# Designing an antibody Fv against an MJ1316 domain protein

The target is a bacterial MJ1316 RNA cyclic group end recognition domain-containing protein: MARKKLTSREAYNRILWDKRLDRGAFTLGISDRHAGIEEMHFLDWNPCGDIPWHRIVWIKCGPTIVWARDQEEDALDSGRLPVRAWLEYPG

The starting antibody Fv is: VH: EVQLQQSGAELVKPGASVKLSCKASGYTSTSYLMHWVKQRPGRGLEWIGRINSYDDYIKYNLKFKSKATLTVDKPSSTAYMQLSSLTSEDSAVYYCARRDHTYSGDFMYWGQGTTLTVSS VL: QAVVTQESALTTSPGETVTLTCRSSTGAVTIIHLPNWVQEKPRHLFTGLIGGFSSRFPGVPARFSGSLIGNKAALTITGAQTEDEAIYFCALLINGNRVFGGGTKLTVL

Predicted starting complex, target first:
């Protein structure tokens, strides 16, 4: 049975509300019609802002993609995140 | 209807510290971002940093990271900025500017400003 | 290090349409720069006009509009009024910092 793919909003909220994660370790890939994909720091995103949620195409921790719109699996859902993502490493 | 009331003017000596306040009234939101901005004559506006009232996250402009300390007191709806090791370069008008999390922009409401004069 | 550049001064007349621009030294201004527009009137009276690049804040007159034009953020005043005489600042989010432009002094004669 296939698992439901996280939306960008759901992926964002997983990071926002997990007290074990360092929100400062994440960046968002934002699609723009003219500039392609540009990066925004996780903490600069405004959930009620003018940028639609569908513009978020990936979330990275350092160089590692932890969620992407076009990936079936993601590290957020599995919990296998880079060590630098954690304030409190679950190991 | 929403008002940001800043603390009164300060005259302080070099080397001292000062704590400026910004109290919100006329609004019921408990989740907001508070920005602090410095204005010197002929120098325009400089962003100092921001603090999230709910998440305790702070982002500083690197220029001010060792100068300013931002805090909030949720029960009183008051944000604070402490400036340390004051010099004449810190003489300026300081503003708080607030965004409630339900709005799209950063600089929606502004306080009236606090004038800080650092003089020997 | 980013520099945000605005016209230093513009003059218009009541009823005219005027556009103020906001450019970044780092390249094109896009939606990720989250342009904000702020009005300063005499005695340091600051009022937010536009946030998020186009959203007017509550109570801001409809003659004020924000947009992205070419590689710049723009504030357009459609049918300028004498009370619009003020200094207008833009602020852009660049590399995690909010960077203000130098401000445009708008004179309405």
């Amino acid at each position: 049975m296939a698992r439901k793919k996280l939306t960008s909003r759901e992926a964002y909220n997983r990071i926002l509300w997990d007290k074990r994660l360092d929100r400062g370790a994440f960046t968002l890939g934002i699609s723009d019609r003219h500039a392609g994909i540009e990066e925004m720091h996780f903490l600069d995103w405004n959930p009620c802002g003018d940028i639609p949620w569908h513009r978020i195409v990936w979330i990275k921790c350092g160089p590692t993609i932890v969620w992407a719109r076009d990936q079936e699996e993601d590290a957020l859902d599995s919990g296998r995140l880079p060590v630098r993502a954690w304030l409190e490493y679950p190991g | 209807e929403v008002q940001l009331q800043q603390s009164g003017a300060e005259l302080v000596k070099p080397g001292a510290s000062v704590k400026l306040s910004c109290k919100a009234s006329g609004y019921t939101s408990t989740s907001y971002l508070m920005h602090w901005v410095k204005q010197r004559p002929g120098r325009g506006l400089e962003w100092i940093g921001r603090i999230n009232s709910y998440d305790d996250y702070i982002k500083y402009n690197l220029k001010f990271k060792s100068k300013a300390t931002l805090t909030v007191d949720k029960p009183s709806s008051t944000a604070y900025m402490q400036l340390s090791s004051l010099t004449s370069e810190d003489s300026a008008v300081y503003y708080c500017a607030r965004r409630d999390h339900t709005y799209s922009g950063d600089f929606m409401y502004w306080g009236q400003g606090t004038t800080l004069t650092v003089s020997s | 290090q980013a520099v945000v550049t605005q016209e230093s001064a513009l003059t218009t007349s009541p009823g005219e349409t005027v556009t103020l621009t906001c450019r970044s030294s780092t390249g094109a201004v896009t939606i990720i720069h989250l342009p904000n527009w702020v009005q300063e009137k005499p005695r340091h009276l600051f009022t937010g006009l536009i946030g998020g690049f186009s959203s007017r804040f509550p109570g801001v007159p409809a003659r004020f509009s924000g947009s992205l034009i070419g590689n710049k953020a723009a504030l357009t005043i459609t049918g300028a009024q004498t009370e619009d005489e003020a200094i207008y600042f833009c602020a852009l989010l660049i590399n995690g910092n909010r960077v203000f432009g130098g401000g445009t002094k708008l004179t309405v004669l």

The site includes helical Arg23, Gly24, Leu43 and Asp44, strand residues Met40 and His41, and a loop from Trp45 to Pro52. Binder residues are marked HC (heavy chain) or LC (light chain), numbered sequentially along each; unmarked residues are the target's. Initially, HC Arg50 and LC Arg98 form salt bridges with Asp44, while LC CDR2 meets Asp50.

All structures and binding effects here are computed, not measured. Each candidate is compared with the working design, the best so far.

## 1. LC p.Leu34Val and LC p.Gly96Glu

Problem: LC Leu34, in CDR1, packs against Met40 and Ile51; LC Gly96, in CDR3, grazes Asp44. Is this candidate predicted to bind worse than the starting design?

Solution: Yes, worse. It has no reliable modelled pose. Glutamate might repel Asp44, but neither substitution can be singled out.

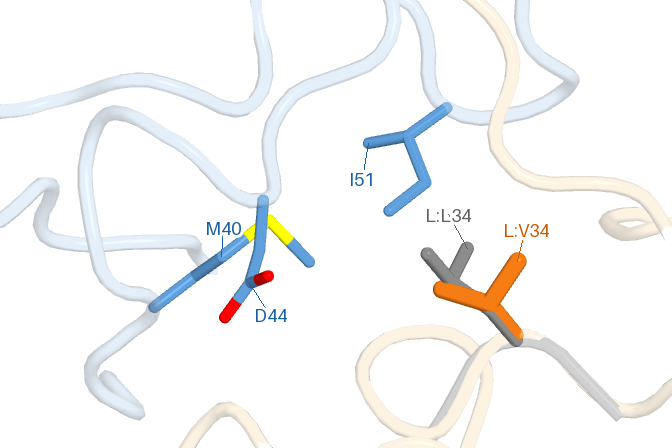
LC p.Leu34Val is overlaid on the earlier pose near Met40, Asp44 and Ile51, with the old side chain gray, the new orange and target residues blue. These views use one predicted model apiece and draw its polar contacts as dashes; some don't hold up in repeat predictions, and the text doesn't count them.

## 2. HC p.Tyr103His

Problem: HC Tyr103, in CDR3, hydrogen-bonds to Asn46 through its backbone. How does histidine affect recognition?

Solution: Predicted recognition is essentially the same. The bond persists, presumably because it needs no particular side chain. The starting design stays.

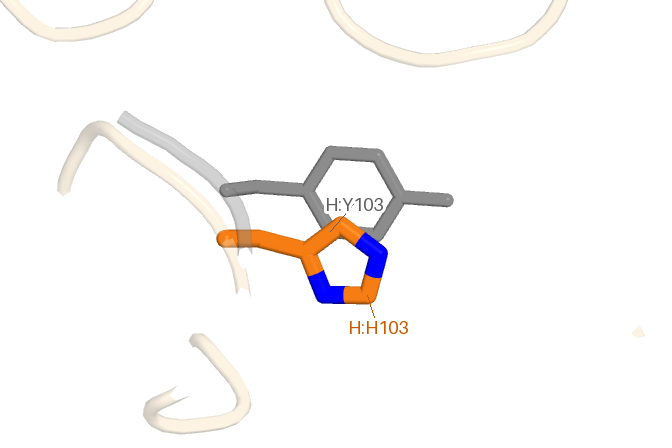
HC p.Tyr103His is shown with no target residue close enough to draw.

## 3. HC p.Asn52Asp and HC p.Asp55Ser

Problem: In CDR2, HC Asn52 has no stable contact and HC Asp55 forms a salt bridge with Arg23. How would you describe the impact of relocating the charge?

Solution: Positive, by prediction, and both substitutions enter the working design. HC Asp52 takes over the bridge and packs against Leu43, while HC Ser55 only brushes Arg23. HC Tyr54 and HC Tyr57 gain packing, although LC CDR1 loses some contacts. The acid may be better placed here, but the pair is tested only together.

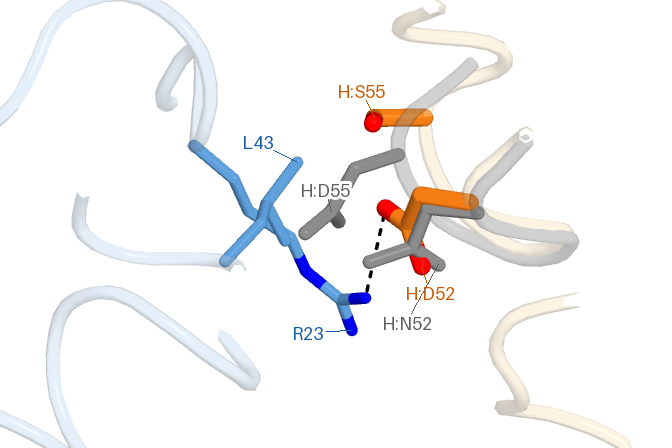
HC p.Asn52Asp and HC p.Asp55Ser appear beside Arg23 and Leu43, with the old binder overlaid on the new pose.

## 4. HC p.Tyr54His

Problem: HC Tyr54, in CDR2, rests against Lys19 and Arg23. Is histidine a gain, a loss or neutral?

Solution: Neutral for predicted binding. The smaller ring keeps both contacts, apparently doing the same job. Tyrosine stays.

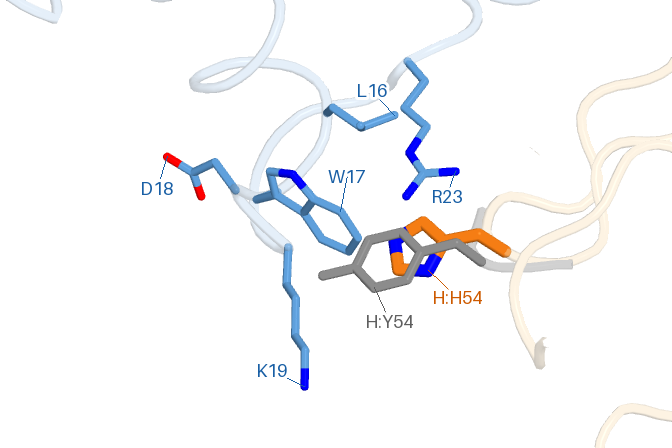
HC p.Tyr54His is shown near Lys19 and Arg23.

## 5. HC p.His101Met and LC p.Leu93Gln

Problem: In the CDR3 loops, HC His101 skims Leu16, Arg23, Pro47 and Cys48, and LC Leu93 packs against Asp44. How does engagement change?

Solution: Modelled engagement strengthens, and both are kept. HC Met101 packs against Leu16, LC Gln93 stays against Asp44, and HC Leu33 gains Leu43. Flexible, nonpolar methionine plausibly suits a leucine, and polar glutamine an aspartate; their separate contributions are unknown.

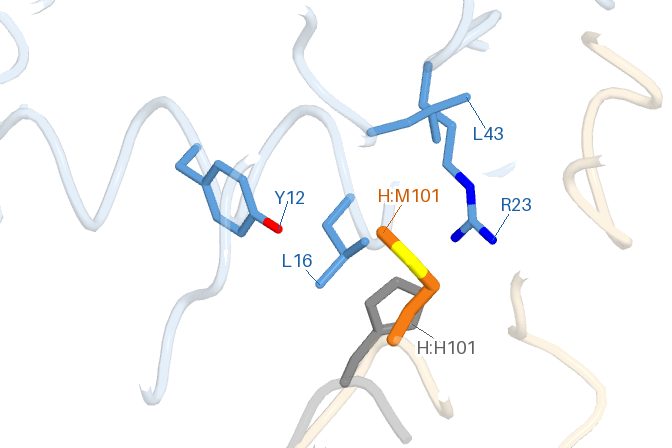
HC p.His101Met is shown with Tyr12, Leu16, Arg23 and Leu43.

## 6. HC p.Tyr57Trp and LC p.Leu34Asp

Problem: HC Tyr57, in CDR2, covers Gly24, His41 and Leu43, while LC Leu34 touches Ile51. Would this candidate bind better or worse?

Solution: Far worse, the prediction says, so it is dropped. HC Trp57 hydrogen-bonds to the Gly24 backbone but loses His41. LC Asp34 leaves Ile51 and lies loosely by Asp44 and Asn46. Like charges may repel, or the larger ring may fit poorly.

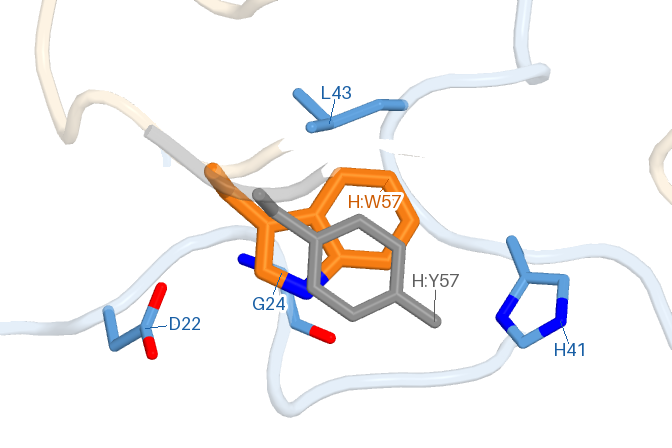
HC p.Tyr57Trp is shown with Gly24, His41 and Leu43.

## 7. LC p.Phe53Tyr

Problem: LC Phe53, in CDR2, packs against Asp50 and bonds to it through the backbone. Is tyrosine predicted to bind worse?

Solution: No, they are comparable. Packing remains, the backbone bond disappears, and the added hydroxyl finds no target partner. Phenylalanine stays.

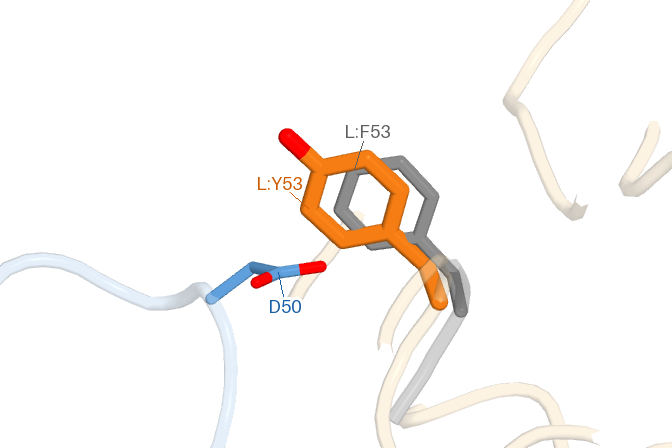
LC p.Phe53Tyr is shown beside Asp50.

## 8. LC p.Ser54Lys and LC p.Arg98Gln

Problem: LC Ser54, in CDR2, hydrogen-bonds to Asp50 through backbone and side chain; LC Arg98, in CDR3, pairs with Asp44. What happens to recognition?

Solution: Predicted recognition suffers, and neither is kept. LC Lys54 retains the backbone bond and packs against Asp50 without forming a salt bridge. LC Gln98 has no lasting contact. Either lost side-chain interaction could be responsible.

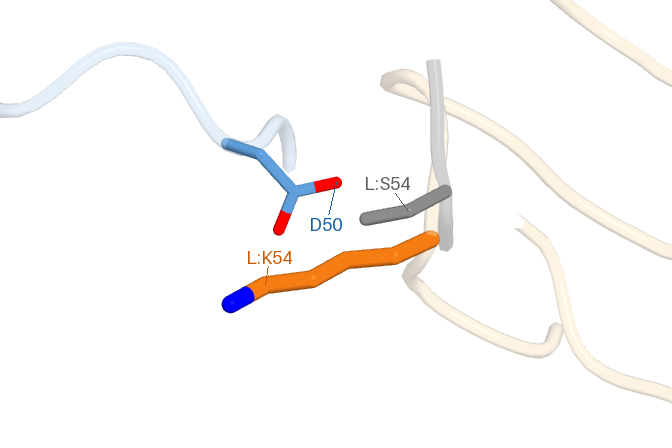
LC p.Ser54Lys is shown beside Asp50.

## 9. LC p.Ile31Val

Problem: LC Ile31, in CDR1, leans on Ile51. What impact does valine have?

Solution: Negligible, in the prediction. Valine touches Asp50 and Ile51, so a shorter branched side chain seems sufficient. Isoleucine stays.

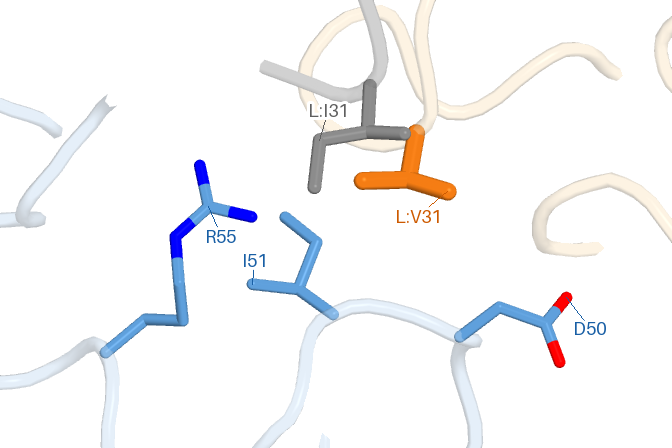
LC p.Ile31Val is shown with Asp50, Ile51 and Arg55.

## 10. HC p.Ser55His

Problem: HC Ser55 lightly touches Asp22, Arg23 and Gly24. Is histidine a gain, a loss or neutral?

Solution: A large predicted loss, so serine stays. Histidine packs against Arg23 and Leu87, but Arg23 loses its salt bridge with HC Asp52 and its hydrogen bond with HC Ser31. HC Arg50 also loses Leu43. The ring probably crowds Arg23 away from its partners.

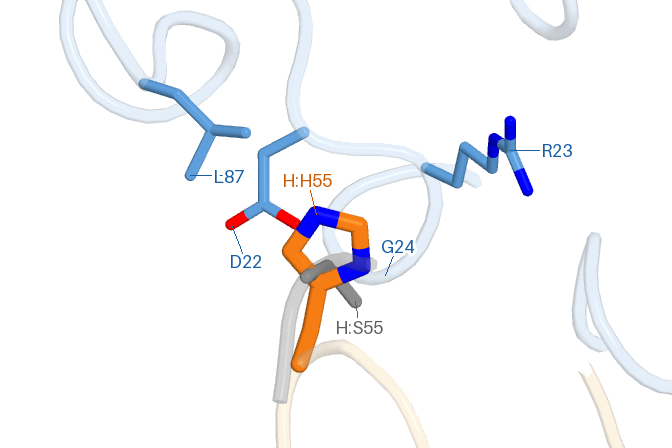
HC p.Ser55His is shown with Asp22, Arg23, Gly24 and Leu87.

## 11. HC p.Tyr54Ile

Problem: HC Tyr54 now packs against Lys19, Arg23 and Leu87 and hydrogen-bonds to the Lys19 backbone. How does isoleucine change engagement?

Solution: Computed engagement strengthens, and isoleucine joins the working design. It packs only against Arg23, so the contacts do not explain the gain. Perhaps a branched side chain suits this spot better than either ring.

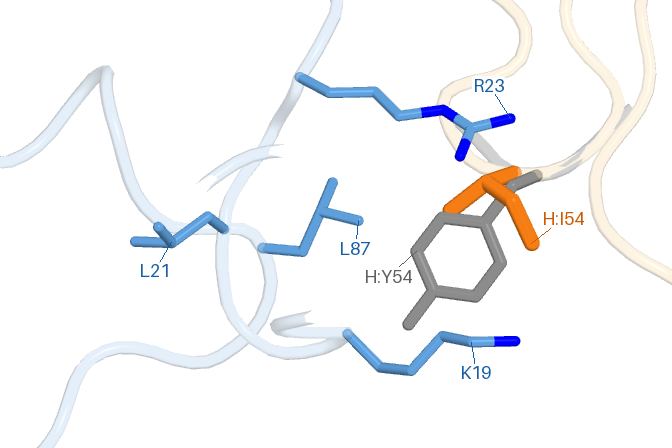
HC p.Tyr54Ile is shown with Lys19, Leu21, Arg23 and Leu87.

## 12. HC p.Tyr57Thr and HC p.Arg99Leu

Problem: HC Tyr57 covers Gly24, His41 and Leu43. HC Arg99, in CDR3, bonds to the Leu43 and Trp45 backbones and packs against Asn46. Would binding be better or worse?

Solution: Much worse, as modelled; both are discarded. HC Thr57 misses His41, HC Leu99 has no stable contact, and HC Met101 loses Leu16. Leucine's side chain cannot donate hydrogen bonds, a likely cost, though the smaller threonine may share the blame.

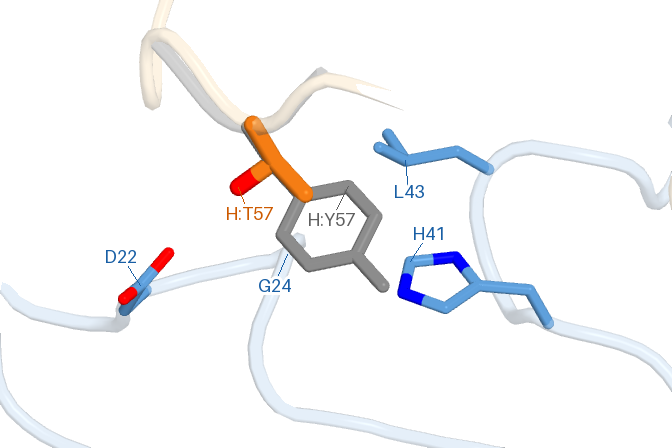
HC p.Tyr57Thr is shown with Gly24, His41 and Leu43.

## 13. LC p.Leu34Ala

Problem: LC Leu34 packs against Ile51. Is alanine predicted to bind worse?

Solution: No, about the same, although alanine makes no persistent contact. Leucine stays but seems to contribute little, which suggests that lost leucine packing alone does not explain candidates 1 and 6.

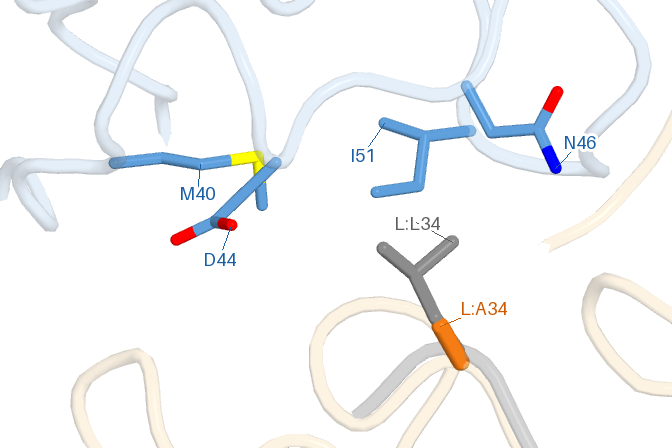
LC p.Leu34Ala is shown with Met40, Asp44, Asn46 and Ile51.

## 14. LC p.Leu34Tyr

Problem: LC Leu34 still touches Ile51. How does tyrosine affect recognition?

Solution: Predicted recognition improves, and tyrosine is carried forward. It packs against Met40, Trp45, Asn46 and Ile51 and hydrogen-bonds to the Asn46 backbone, though some neighbouring contacts are lost. The ring and hydroxyl probably use space that leucine and alanine leave empty.

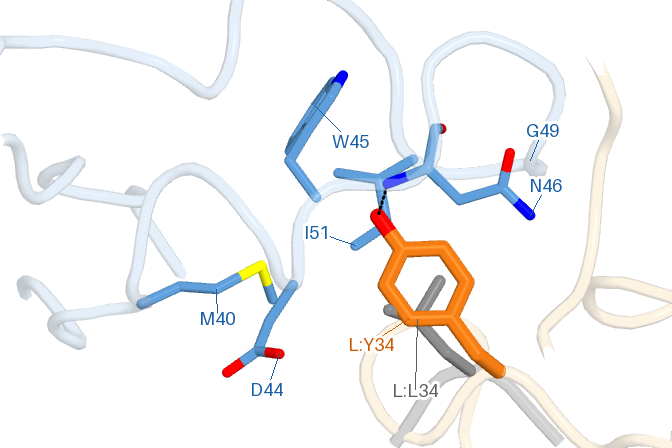
LC p.Leu34Tyr is shown with Met40, Trp45, Asn46 and Ile51.

## 15. HC p.Tyr57Gly and HC p.Ser104Asp

Problem: HC Tyr57 covers Gly24, His41 and Leu43; HC Ser104, in CDR3, touches Cys48. How would you describe this pair's impact?

Solution: Strongly negative, by prediction, so neither is kept. HC Gly57 scarcely reaches Leu43, and HC Asp104 packs against Asn46 instead of Cys48. HC Met101 loses Leu16, and LC CDR2 loses hydrogen bonds. Both the missing ring and an acid beside the Asp50 loop could contribute.

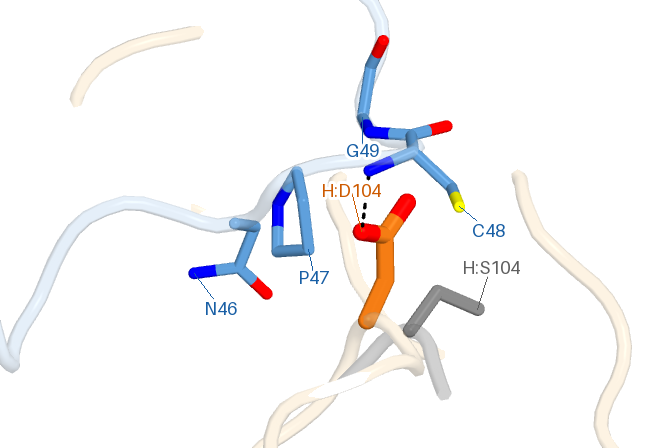
HC p.Ser104Asp is shown with Asn46, Pro47, Cys48 and Gly49.

## 16. HC p.Ser53Arg

Problem: HC Ser53, in CDR2, grazes Arg23. Is arginine a gain, a loss or neutral?

Solution: Neutral, as computed. Arginine finds no steady partner and may point into solvent. Serine stays.

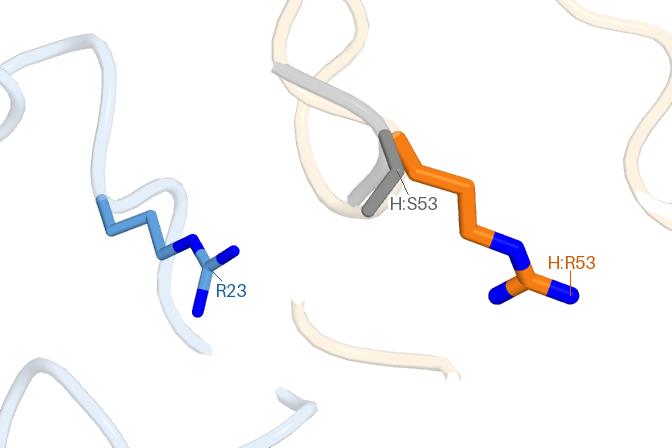
HC p.Ser53Arg is shown near Arg23.

## 17. HC p.Ser31Ala and HC p.Tyr57Phe

Problem: HC Ser31, in CDR1, hydrogen-bonds to Arg23; HC Tyr57 covers Gly24, His41 and Leu43. How does removing both hydroxyls change engagement?

Solution: Predicted engagement weakens, and both are discarded. HC Phe57 preserves the packing, whereas HC Ala31 only brushes Arg23. The lost hydrogen bond is the likelier cause, though it is not isolated.

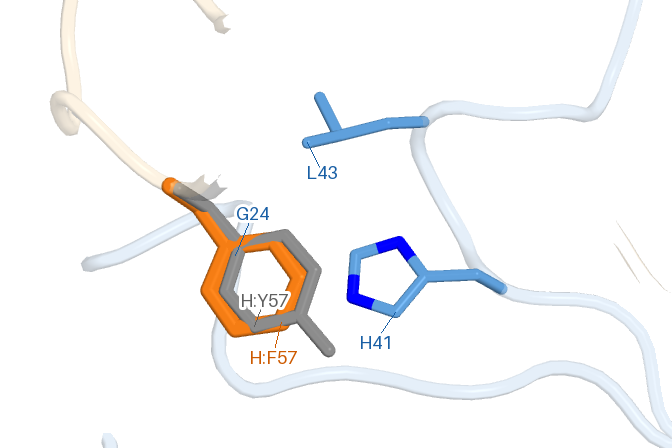
HC p.Tyr57Phe is shown with Gly24, His41 and Leu43.

## What this target wants

Candidate 14 is the overall best, with a confidently modelled interface and far better predicted binding than the start. It carries HC p.Asn52Asp, p.Tyr54Ile, p.Asp55Ser and p.His101Met, plus LC p.Leu34Tyr and p.Leu93Gln.

Its sequence is: VH: EVQLQQSGAELVKPGASVKLSCKASGYTSTSYLMHWVKQRPGRGLEWIGRIDSISDYIKYNLKFKSKATLTVDKPSSTAYMQLSSLTSEDSAVYYCARRDMTYSGDFMYWGQGTTLTVSS VL: QAVVTQESALTTSPGETVTLTCRSSTGAVTIIHYPNWVQEKPRHLFTGLIGGFSSRFPGVPARFSGSLIGNKAALTITGAQTEDEAIYFCALQINGNRVFGGGTKLTVL

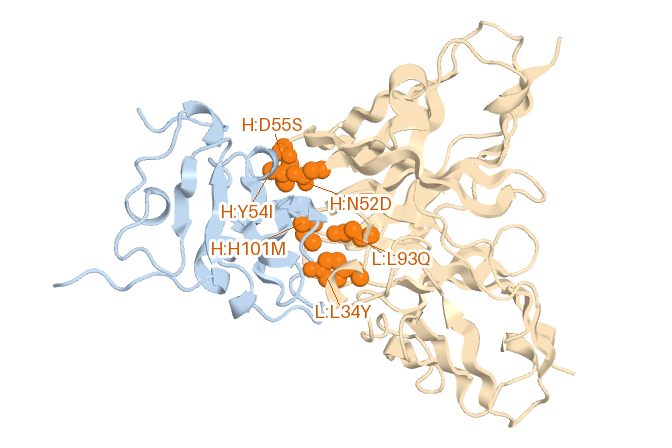
The final complex shows the target pale blue, the binder pale orange and the substituted side chains as orange spheres.

Around Arg23, the predictions favor an acid at HC 52, a hydroxyl at HC 31, branched isoleucine at HC 54 and a small residue at HC 55. Around Asp44, they favor HC Arg50 and LC Arg98 for charge, polar LC Gln93, and HC Arg99 bonding to the neighbouring backbone. Asp50 is held by hydrogen bonds from LC Phe53 and LC Ser54.

For packing, they favor LC Tyr34 between Met40 and Ile51, HC Met101 on Leu16, and HC Tyr57 over Gly24, His41 and Leu43. Of the favored substitutions, only HC Ile54 and LC Tyr34 are tested alone.

The predictions argue against bulk at HC 55. More tentatively, because the evidence comes from pairs, they disfavor replacing HC Tyr57, removing the arginines at HC 99 or LC 98, and placing acids at LC 34, LC 96 or HC 104.